The target is an HPt domain-containing protein from Planctomycetota, and the sequence used may be only one domain of it. HPt domains are small helical modules that pass phosphoryl groups along bacterial signalling pathways.

Target sequence: MTGTPTKSEPLCSLLGEDPELRDIVELFVEEMAERISSLLDGLNGSDWEGLRRRAHQLKGAAGSYGFPPITDSASRLEEAIRKSHPEGEIRRLVEELVDLCGRAQAAP

The binder is a nanobody of 122 residues. Both chains are numbered sequentially, so the nanobody positions do not follow an antibody numbering scheme.

Starting nanobody: QVQLVESGGGVVQAGGSLRLSCAASGSTFNIKIMAWYRQAPGNVRRLVAAIPTGDGFTNYEDSVRGRFTISRDNAENTVSLQMNSLKPEDTAIYYCNVRRRDDDSAPFESSWGQGTQVTVSS

Here is the predicted structure of the unmutated complex.
Amino acid sequence: MTGTPTKSEPLCSLLGEDPELRDIVELFVEEMAERISSLLDGLNGSDWEGLRRRAHQLKGAAGSYGFPPITDSASRLEEAIRKSHPEGEIRRLVEELVDLCGRAQAAP
Amino acid sequence: QVQLVESGGGVVQAGGSLRLSCAASGSTFNIKIMAWYRQAPGNVRRLVAAIPTGDGFTNYEDSVRGRFTISRDNAENTVSLQMNSLKPEDTAIYYCNVRRRDDDSAPFESSWGQGTQVTVSS
């Protein structure tokens, strides 16, 4: 029996076990499908500045809501866009961020 | 300790607007998340909207999305809720809430206001 699955495992908030914080984290998670769609639309439309703004906002919010892997991924995406990295790298980073966001849960 | 004072409640006709405001004072260092909750008669208090520390990111429960706008002023330590297109179902006591912590490894401390009544008549 393996313990932690690979990147398809649920990503649980560091704040999720506090009942008083669960509702705020759950609200953030419930909105995640819309955030994922917005990232993909920006990528498919080559809206690099829009993607950078969304990554920046997600970096801050994910930090507040206890999702460090999302914060780290969003930070890398923001930086890659800011420094005009190759489009292929930006696409890979968006796909990584989308995967993390799709696995987000308030608690196990 | 953080003290919270809500204002702006009142009675309004359906379709109308109100703006709630909440001022935080006292030990306001490192306020992270500001939020509005509401409690309708006979119901539990439920989250309406939240705004974390950081620019532009907001969260809303489904029944208010598109009608309510949460905002904060970090310099004044205030959080506001602009409520448009009000419905009788929005009738509730609205509570301001802040969550702060001393650092990223410390537990959150939650502080609540006394609440302000919003009544939407049909």

The site is formed mainly by two helical stretches of the target. One runs from Asp23 to Arg35 and offers greasy side chains (Ile24, Leu27, Phe28) beside charged ones (Glu31, Glu34, Arg35). The other runs from His56 to Tyr65 and includes Leu58 and the small residues Gly60, Ala61 and Ser64. A nearby loop adds Leu15, Asp18, Glu20 and Leu21. The site is therefore a nonpolar surface with a largely acidic rim.

In the starting model, nanobody CDR2 covered much of the helical surface through Pro52, Phe57, Thr58 and Asn59. Ile33 from CDR1 sat against target Ile24 and Tyr65, while Arg99 and Phe108 from CDR3 reached the loop. The framework helped too: Tyr37 hydrogen-bonded to target Asp23, Leu47 lay on Asp23, Ile24 and Leu27, and Arg65 formed a salt bridge with Glu31.

Everything reported here, the structures as well as the gains and losses in binding, was calculated, and none of it was tested at the bench.

## Mutant 1: Phe57Arg

The edit Phe57Arg, in CDR2 of the starting nanobody, was predicted to bind far worse, so the starting design remained the current lead. Phe57 had rested on target Phe28, Arg35, Gln57, Leu58 and Ala61, a broad and mostly nonpolar contact. With Arg57 the modelling gave no placement reliable enough to read new contacts from. A likely reason is that a positive charge fitted poorly among greasy residues and close to the target's own Arg35.

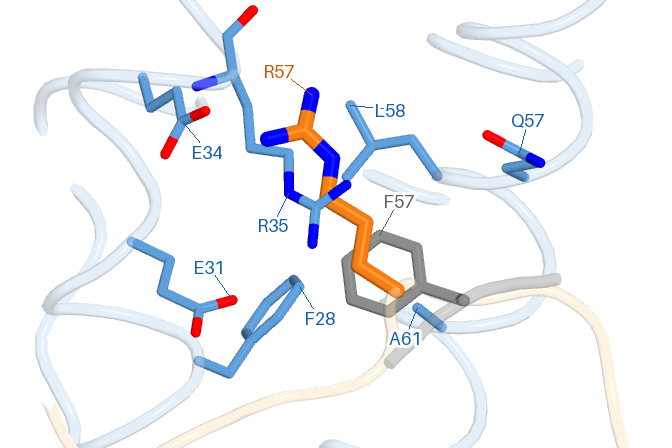
Close-up of Phe57Arg laid onto the earlier design's pose, with the old side chain in gray, the new one in orange and target residues Phe28, Glu31, Glu34, Arg35, Gln57, Leu58 and Ala61 in blue. These views use one predicted model apiece and draw its polar contacts as dashes; the discussion ignores those that don't recur across predictions.

## Mutant 2: Phe57His

Phe57His, at the same CDR2 position, was predicted to destabilize the complex strongly, and the current lead kept Phe57. The phenylalanine's contacts with target Phe28, Arg35, Gln57, Leu58 and Ala61 were again what was at stake, and the His57 complex could not be modelled dependably. Histidine is aromatic, but it is smaller and more polar than phenylalanine, which probably made it a weaker partner for this surface.

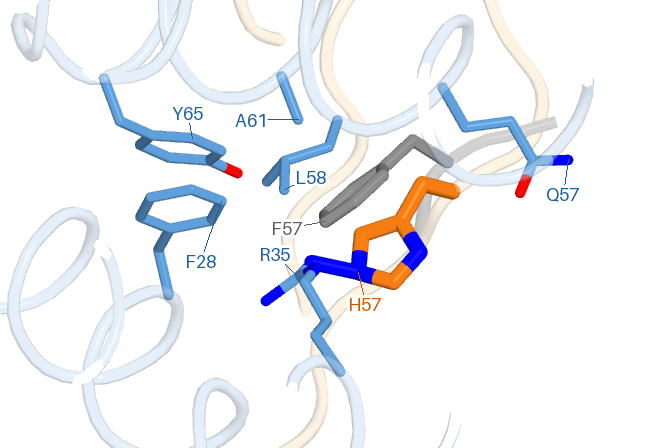
Close-up of Phe57His with target residues Phe28, Arg35, Gln57, Leu58, Ala61 and Tyr65.

## Mutant 3: Arg99Leu

For Arg99Leu, in CDR3, predicted affinity decreased by a large margin, and the edit was not kept. The Arg99 side chain had hydrogen-bonded to the backbone of target Glu20 while lying against Leu21 and Ile24. Leucine could still have offered a nonpolar surface to those two residues, but its side chain cannot hydrogen-bond. Loss of the link to Glu20 is the plausible cause, although the model of the mutant was too uncertain to show what replaced it.

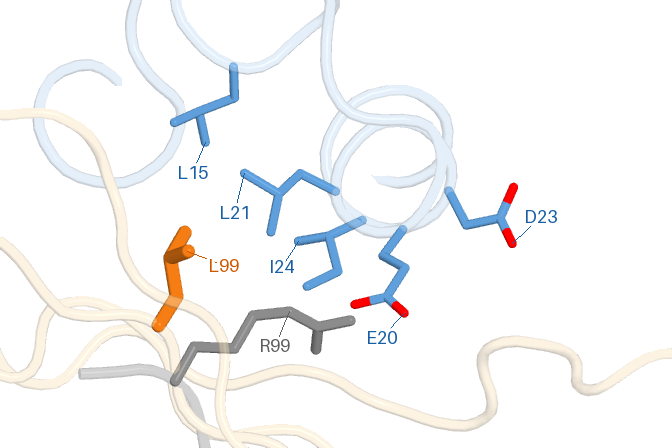
Close-up of Arg99Leu with target residues Leu15, Glu20, Leu21, Asp23 and Ile24.

## Mutant 4: Thr58Ile

Thr58Ile, next door to Phe57 in CDR2, was expected to hurt binding badly, and Thr58 stayed in the lead. The only listed contact of Thr58 was a hydrogen bond from its backbone to target Arg35; its side chain had no recorded role at the interface. Isoleucine has a backbone that could in principle make the same bond, and no trustworthy pose showed whether it did. The contacts do not explain the size of this loss.

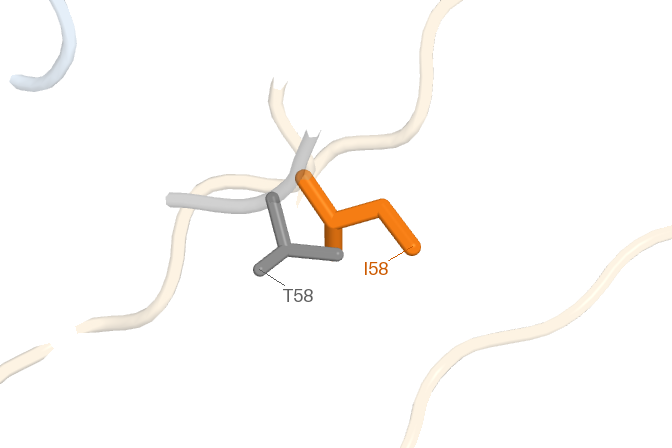
Close-up of Thr58Ile, with no target residue close enough to be drawn.

## Mutant 5: Pro52Ser

Pro52Ser, near the start of CDR2, was predicted to bind far worse, and the lead was unchanged. Pro52 had sat against target Ala61 and Tyr65, where a small residue lies beside an aromatic one. Serine is smaller and more polar, so it probably offered less nonpolar surface to this pair. The predicted complex was too unsettled to confirm that.

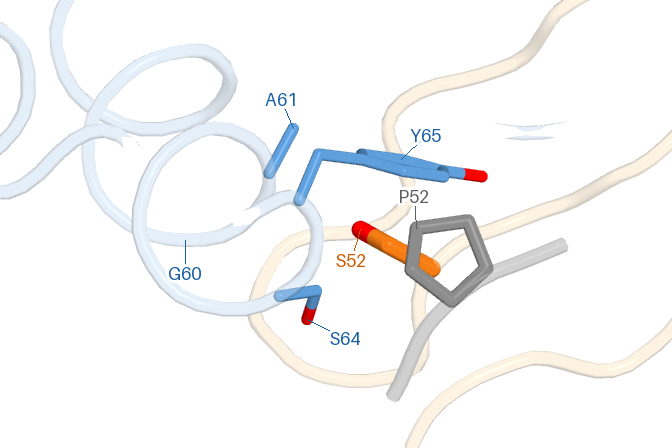
Close-up of Pro52Ser with target residues Gly60, Ala61, Ser64 and Tyr65.

## Mutant 6: Pro52Thr

Pro52Thr was also predicted to bind worse, though the loss was plain rather than large, and proline was retained. Threonine carries a methyl group that serine lacks, but it also has a hydroxyl that proline does not. That polarity may have suited target Ala61 and Tyr65 less well. Once more, no dependable contacts could be assigned to the new side chain.

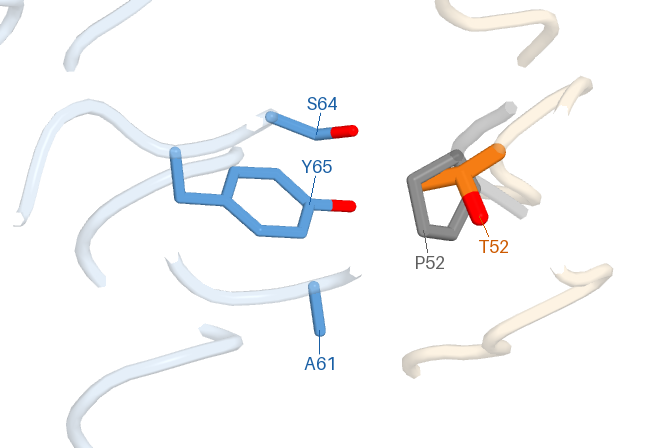
Close-up of Pro52Thr with target residues Ala61, Ser64 and Tyr65.

## Mutant 7: Phe57Glu

Phe57Glu returned to the centre of CDR2, and predicted affinity decreased greatly; the lead still carried Phe57. A negative charge might have been expected to attract target Arg35. It would also have replaced an aromatic ring facing Phe28, Leu58 and Ala61, with the acidic Glu31 not far away. The loss of nonpolar surface probably outweighed any attraction, but the modelled position of Glu57 was not reliable.

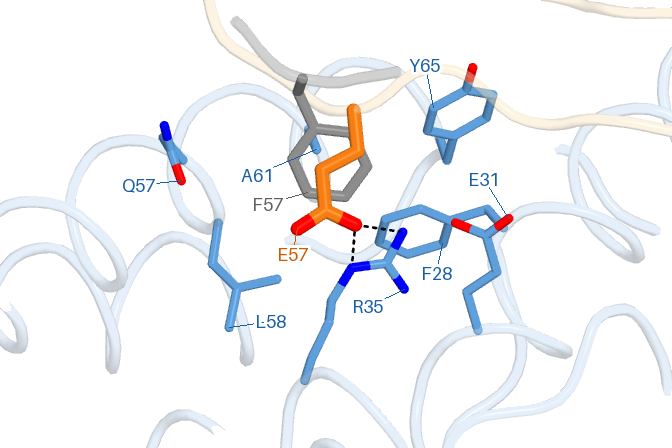
Close-up of Phe57Glu with target residues Phe28, Glu31, Arg35, Gln57, Leu58, Ala61 and Tyr65.

## Mutant 8: Phe57Tyr

Phe57Tyr was predicted to stabilize the complex, a plain improvement, and Tyr57 was carried forward in the new current lead. Tyr57 kept all of phenylalanine's contacts, with target Phe28, Arg35, Gln57, Leu58 and Ala61, and added a hydrogen bond to Arg35. Elsewhere in CDR2, Asp55 came to rest against target His56. The likeliest reason for the gain is that tyrosine kept the aromatic ring and brought a hydroxyl able to bond with Arg35.

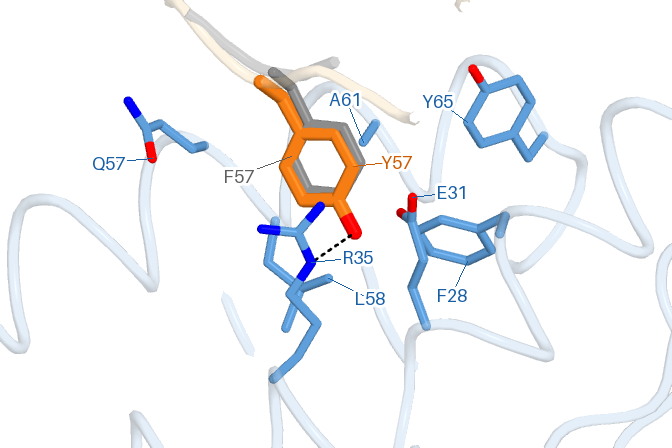
Close-up of Phe57Tyr with target residues Phe28, Glu31, Arg35, Gln57, Leu58, Ala61 and Tyr65.

## Mutant 9: Pro52Ile

Pro52Ile, made on the Tyr57 lead, was expected to hurt binding severely and was dropped. In this lead Pro52 touched target Ala61 and Tyr65, and its backbone also hydrogen-bonded to Ser64. Isoleucine is nonpolar, so greasiness alone evidently did not satisfy this position. Its bulkier, branched side chain may have fitted less well, but no clear pose was available to show it.

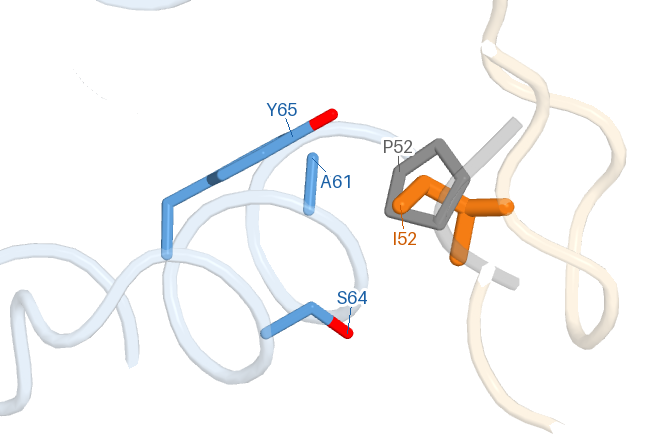
Close-up of Pro52Ile with target residues Ala61, Ser64 and Tyr65.

## Mutant 10: Asn59Gly

Asn59Gly, at the end of CDR2, was predicted to destabilize the complex by a large margin, so Asn59 remained. Asn59 had hydrogen-bonded to target Glu31 and Tyr65 and had also lain against both of them and Leu27. Glycine has no side chain with which to replace any of this, which probably accounts for the loss. The mutant's own arrangement could not be modelled with confidence.

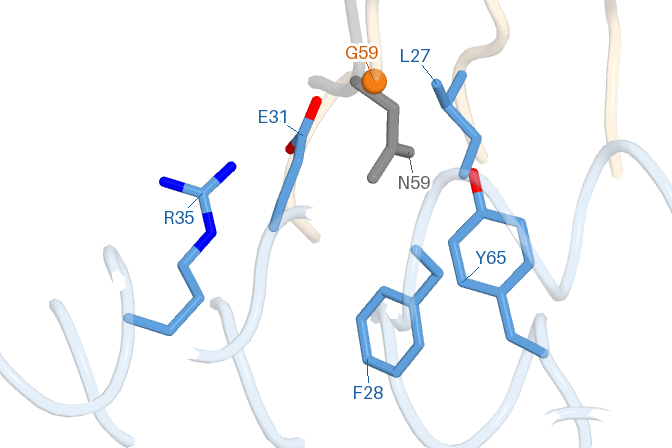
Close-up of Asn59Gly with target residues Leu27, Phe28, Glu31, Arg35 and Tyr65.

## Mutant 11: Pro52Gly

With Pro52Gly, predicted affinity decreased sharply, and the lead kept its proline. Glycine removed the side chain that had covered target Ala61 and Tyr65. It retained a backbone, but whether the hydrogen bond to Ser64 survived could not be told from so uncertain a model. The missing nonpolar surface is the simplest explanation.

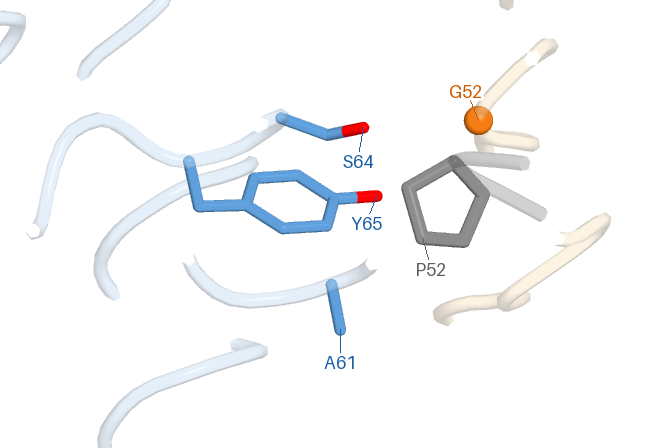
Close-up of Pro52Gly with target residues Ala61, Ser64 and Tyr65.

## Mutant 12: Thr53Arg

Thr53Arg, beside Pro52 in CDR2, was predicted to bind far worse, and Thr53 was kept. Thr53 had fitted against target Gly60. Arg53 made only slight contact with Gly60 and Ser64, and other parts of CDR2 suffered: the Pro52 backbone bond to Ser64, the Asp55 contact with His56 and the Asn59 packing on Tyr65 all disappeared. Arginine was probably too large for this close approach.

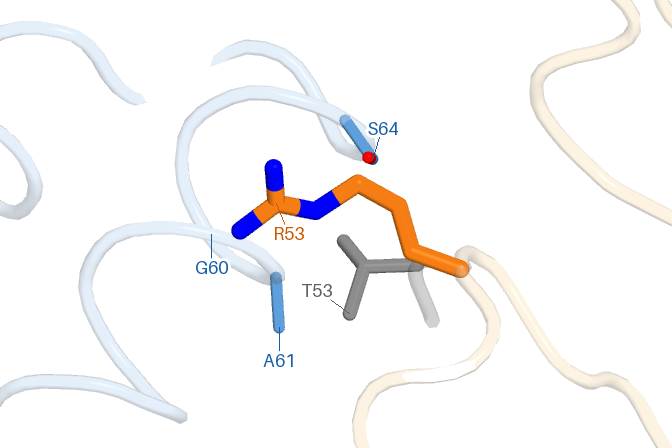
Close-up of Thr53Arg with target residues Gly60, Ala61 and Ser64.

## Mutant 13: Tyr57Trp

Tyr57Trp, at the position altered in the lead, was expected to hurt binding greatly, and Tyr57 stayed. Trp57 still lay on target Phe28, Arg35, Gln57, Leu58 and Ala61, but the side-chain hydrogen bond to Arg35 was gone. So were the backbone bonds from Pro52 to Ser64 and from Thr58 to Arg35, along with Thr53's contact with Gly60. Tryptophan's greater size may have disturbed the loop, since its direct packing was preserved.

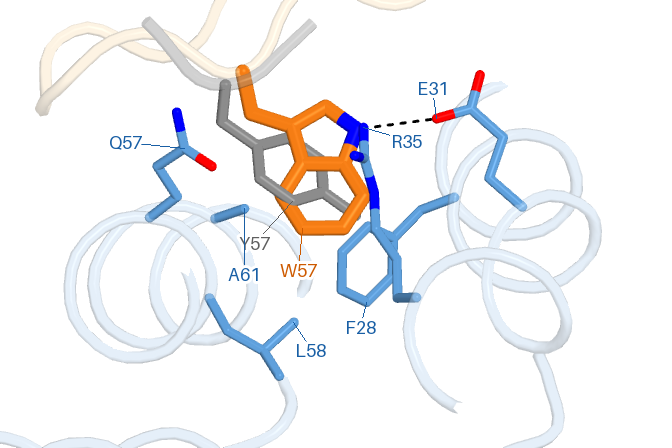
Close-up of Tyr57Trp with target residues Phe28, Glu31, Arg35, Gln57, Leu58 and Ala61.

## Mutant 14: Pro52Ser on the Tyr57 lead

Pro52Ser, this time alongside Tyr57, was again predicted to bind far worse, and the lead was unchanged. Tyr57 did not make the nanobody tolerant of serine here. Pro52's contacts with target Ala61 and Tyr65 and its backbone bond to Ser64 had no dependable counterpart in the mutant. As before, serine's smaller, more polar side chain is a reasonable but unproven cause.

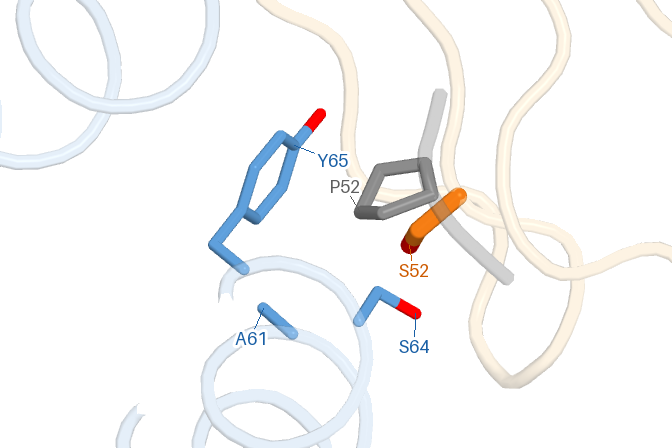
Close-up of Pro52Ser on the Tyr57 lead with target residues Ala61, Ser64 and Tyr65.

## Mutant 15: Pro52His

Pro52His was predicted to destabilize the complex strongly, leaving Pro52 in place. Histidine would have brought a larger, more polar ring to the spot where proline met target Ala61 and Tyr65. Neither change seems to have suited it, though no trustworthy pose revealed where the ring went.

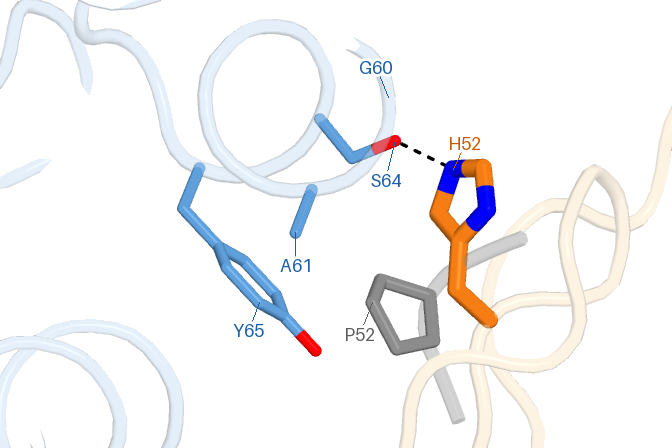
Close-up of Pro52His with target residues Gly60, Ala61, Ser64 and Tyr65.

## Mutant 16: Ile33Val

For Ile33Val, in CDR1, predicted affinity decreased plainly, and isoleucine was retained. In the lead, Ile33 lay against target Tyr65. Val33 made only marginal contact with Ile24 and Tyr65, while Arg99 in CDR3 gained a contact with Ile24. Valine is one carbon shorter, so it probably filled the space less completely, and the gain at Arg99 did not make up for it.

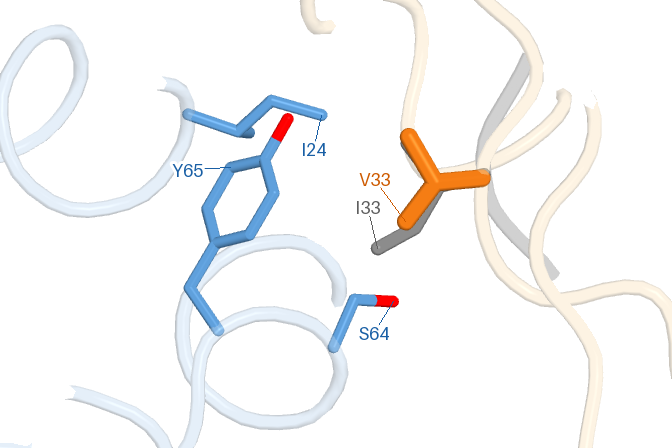
Close-up of Ile33Val with target residues Ile24, Ser64 and Tyr65.

## Mutant 17: Arg99Lys

Arg99Lys, in CDR3, was predicted to bind better, again a plain improvement, and Lys99 joined Tyr57 in the current lead. Lys99 kept the side-chain hydrogen bond to the backbone of target Glu20. It packed against Glu20, Leu21 and Ile24, where Arg99 had packed on Leu21 alone. Ile33 also gained a contact with Leu21, and Phe108 one with Glu20. Lysine probably helped by keeping the positive charge and the hydrogen bond while fitting more closely.

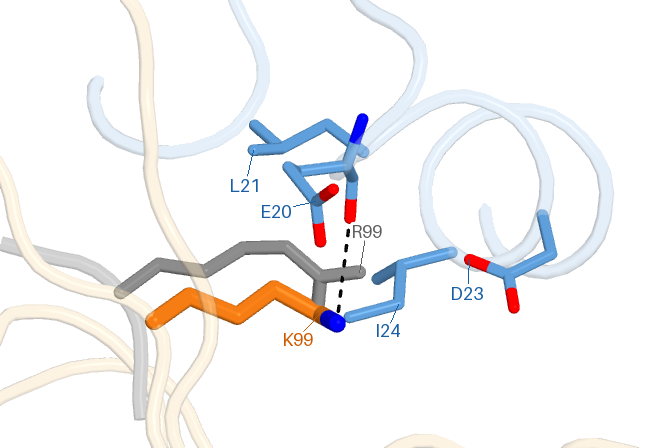
Close-up of Arg99Lys with target residues Glu20, Leu21, Asp23 and Ile24.

## The final lead

The best design overall was the nanobody carrying both Phe57Tyr and Arg99Lys. It was predicted to bind far better than the starting design, through an interface modelled with confidence.

Final nanobody: QVQLVESGGGVVQAGGSLRLSCAASGSTFNIKIMAWYRQAPGNVRRLVAAIPTGDGYTNYEDSVRGRFTISRDNAENTVSLQMNSLKPEDTAIYYCNVKRRDDDSAPFESSWGQGTQVTVSS

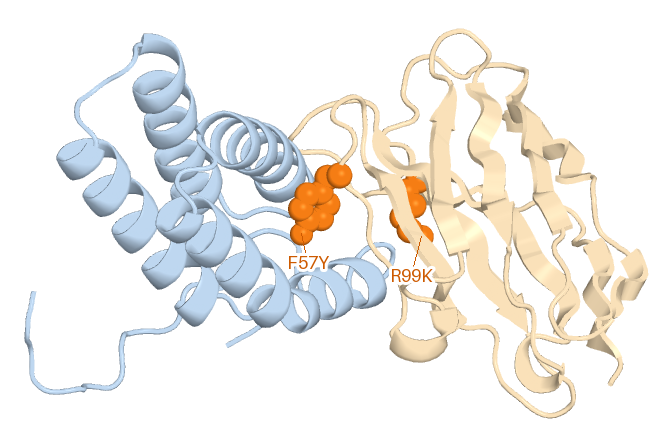
The whole final complex, with the target in pale blue, the nanobody in pale orange and the side chains that differ from the start shown as orange spheres.

## What this target wants from a binder

The predictions favor a nonpolar centre edged with well-placed polar groups. Against target Phe28, Leu58 and Ala61, position 57 wants an aromatic side chain that can also hydrogen-bond to Arg35. Tyrosine did both; arginine, glutamate, histidine and tryptophan were all predicted to be much worse than the residue they replaced.

Position 52, facing Ala61 and Tyr65, favors proline. Serine, threonine, isoleucine, glycine and histidine all lost, so neither small size nor greasiness alone is enough. Position 53, close to Gly60, is best kept small, judging from arginine alone. Position 59 wants a side chain that can bond to Glu31 and Tyr65, as asparagine does. Thr58 is also worth keeping, although its contacts do not show why isoleucine failed.

Around the loop, position 99 wants a positively charged side chain that reaches the backbone of Glu20, with lysine favored over arginine and leucine a poor choice. Position 33 favors isoleucine's fuller nonpolar surface over valine's. The framework's Arg65, in a salt bridge with Glu31 and Glu34 in the final model, suits the acidic rim, but it was never varied, so its importance remains an inference.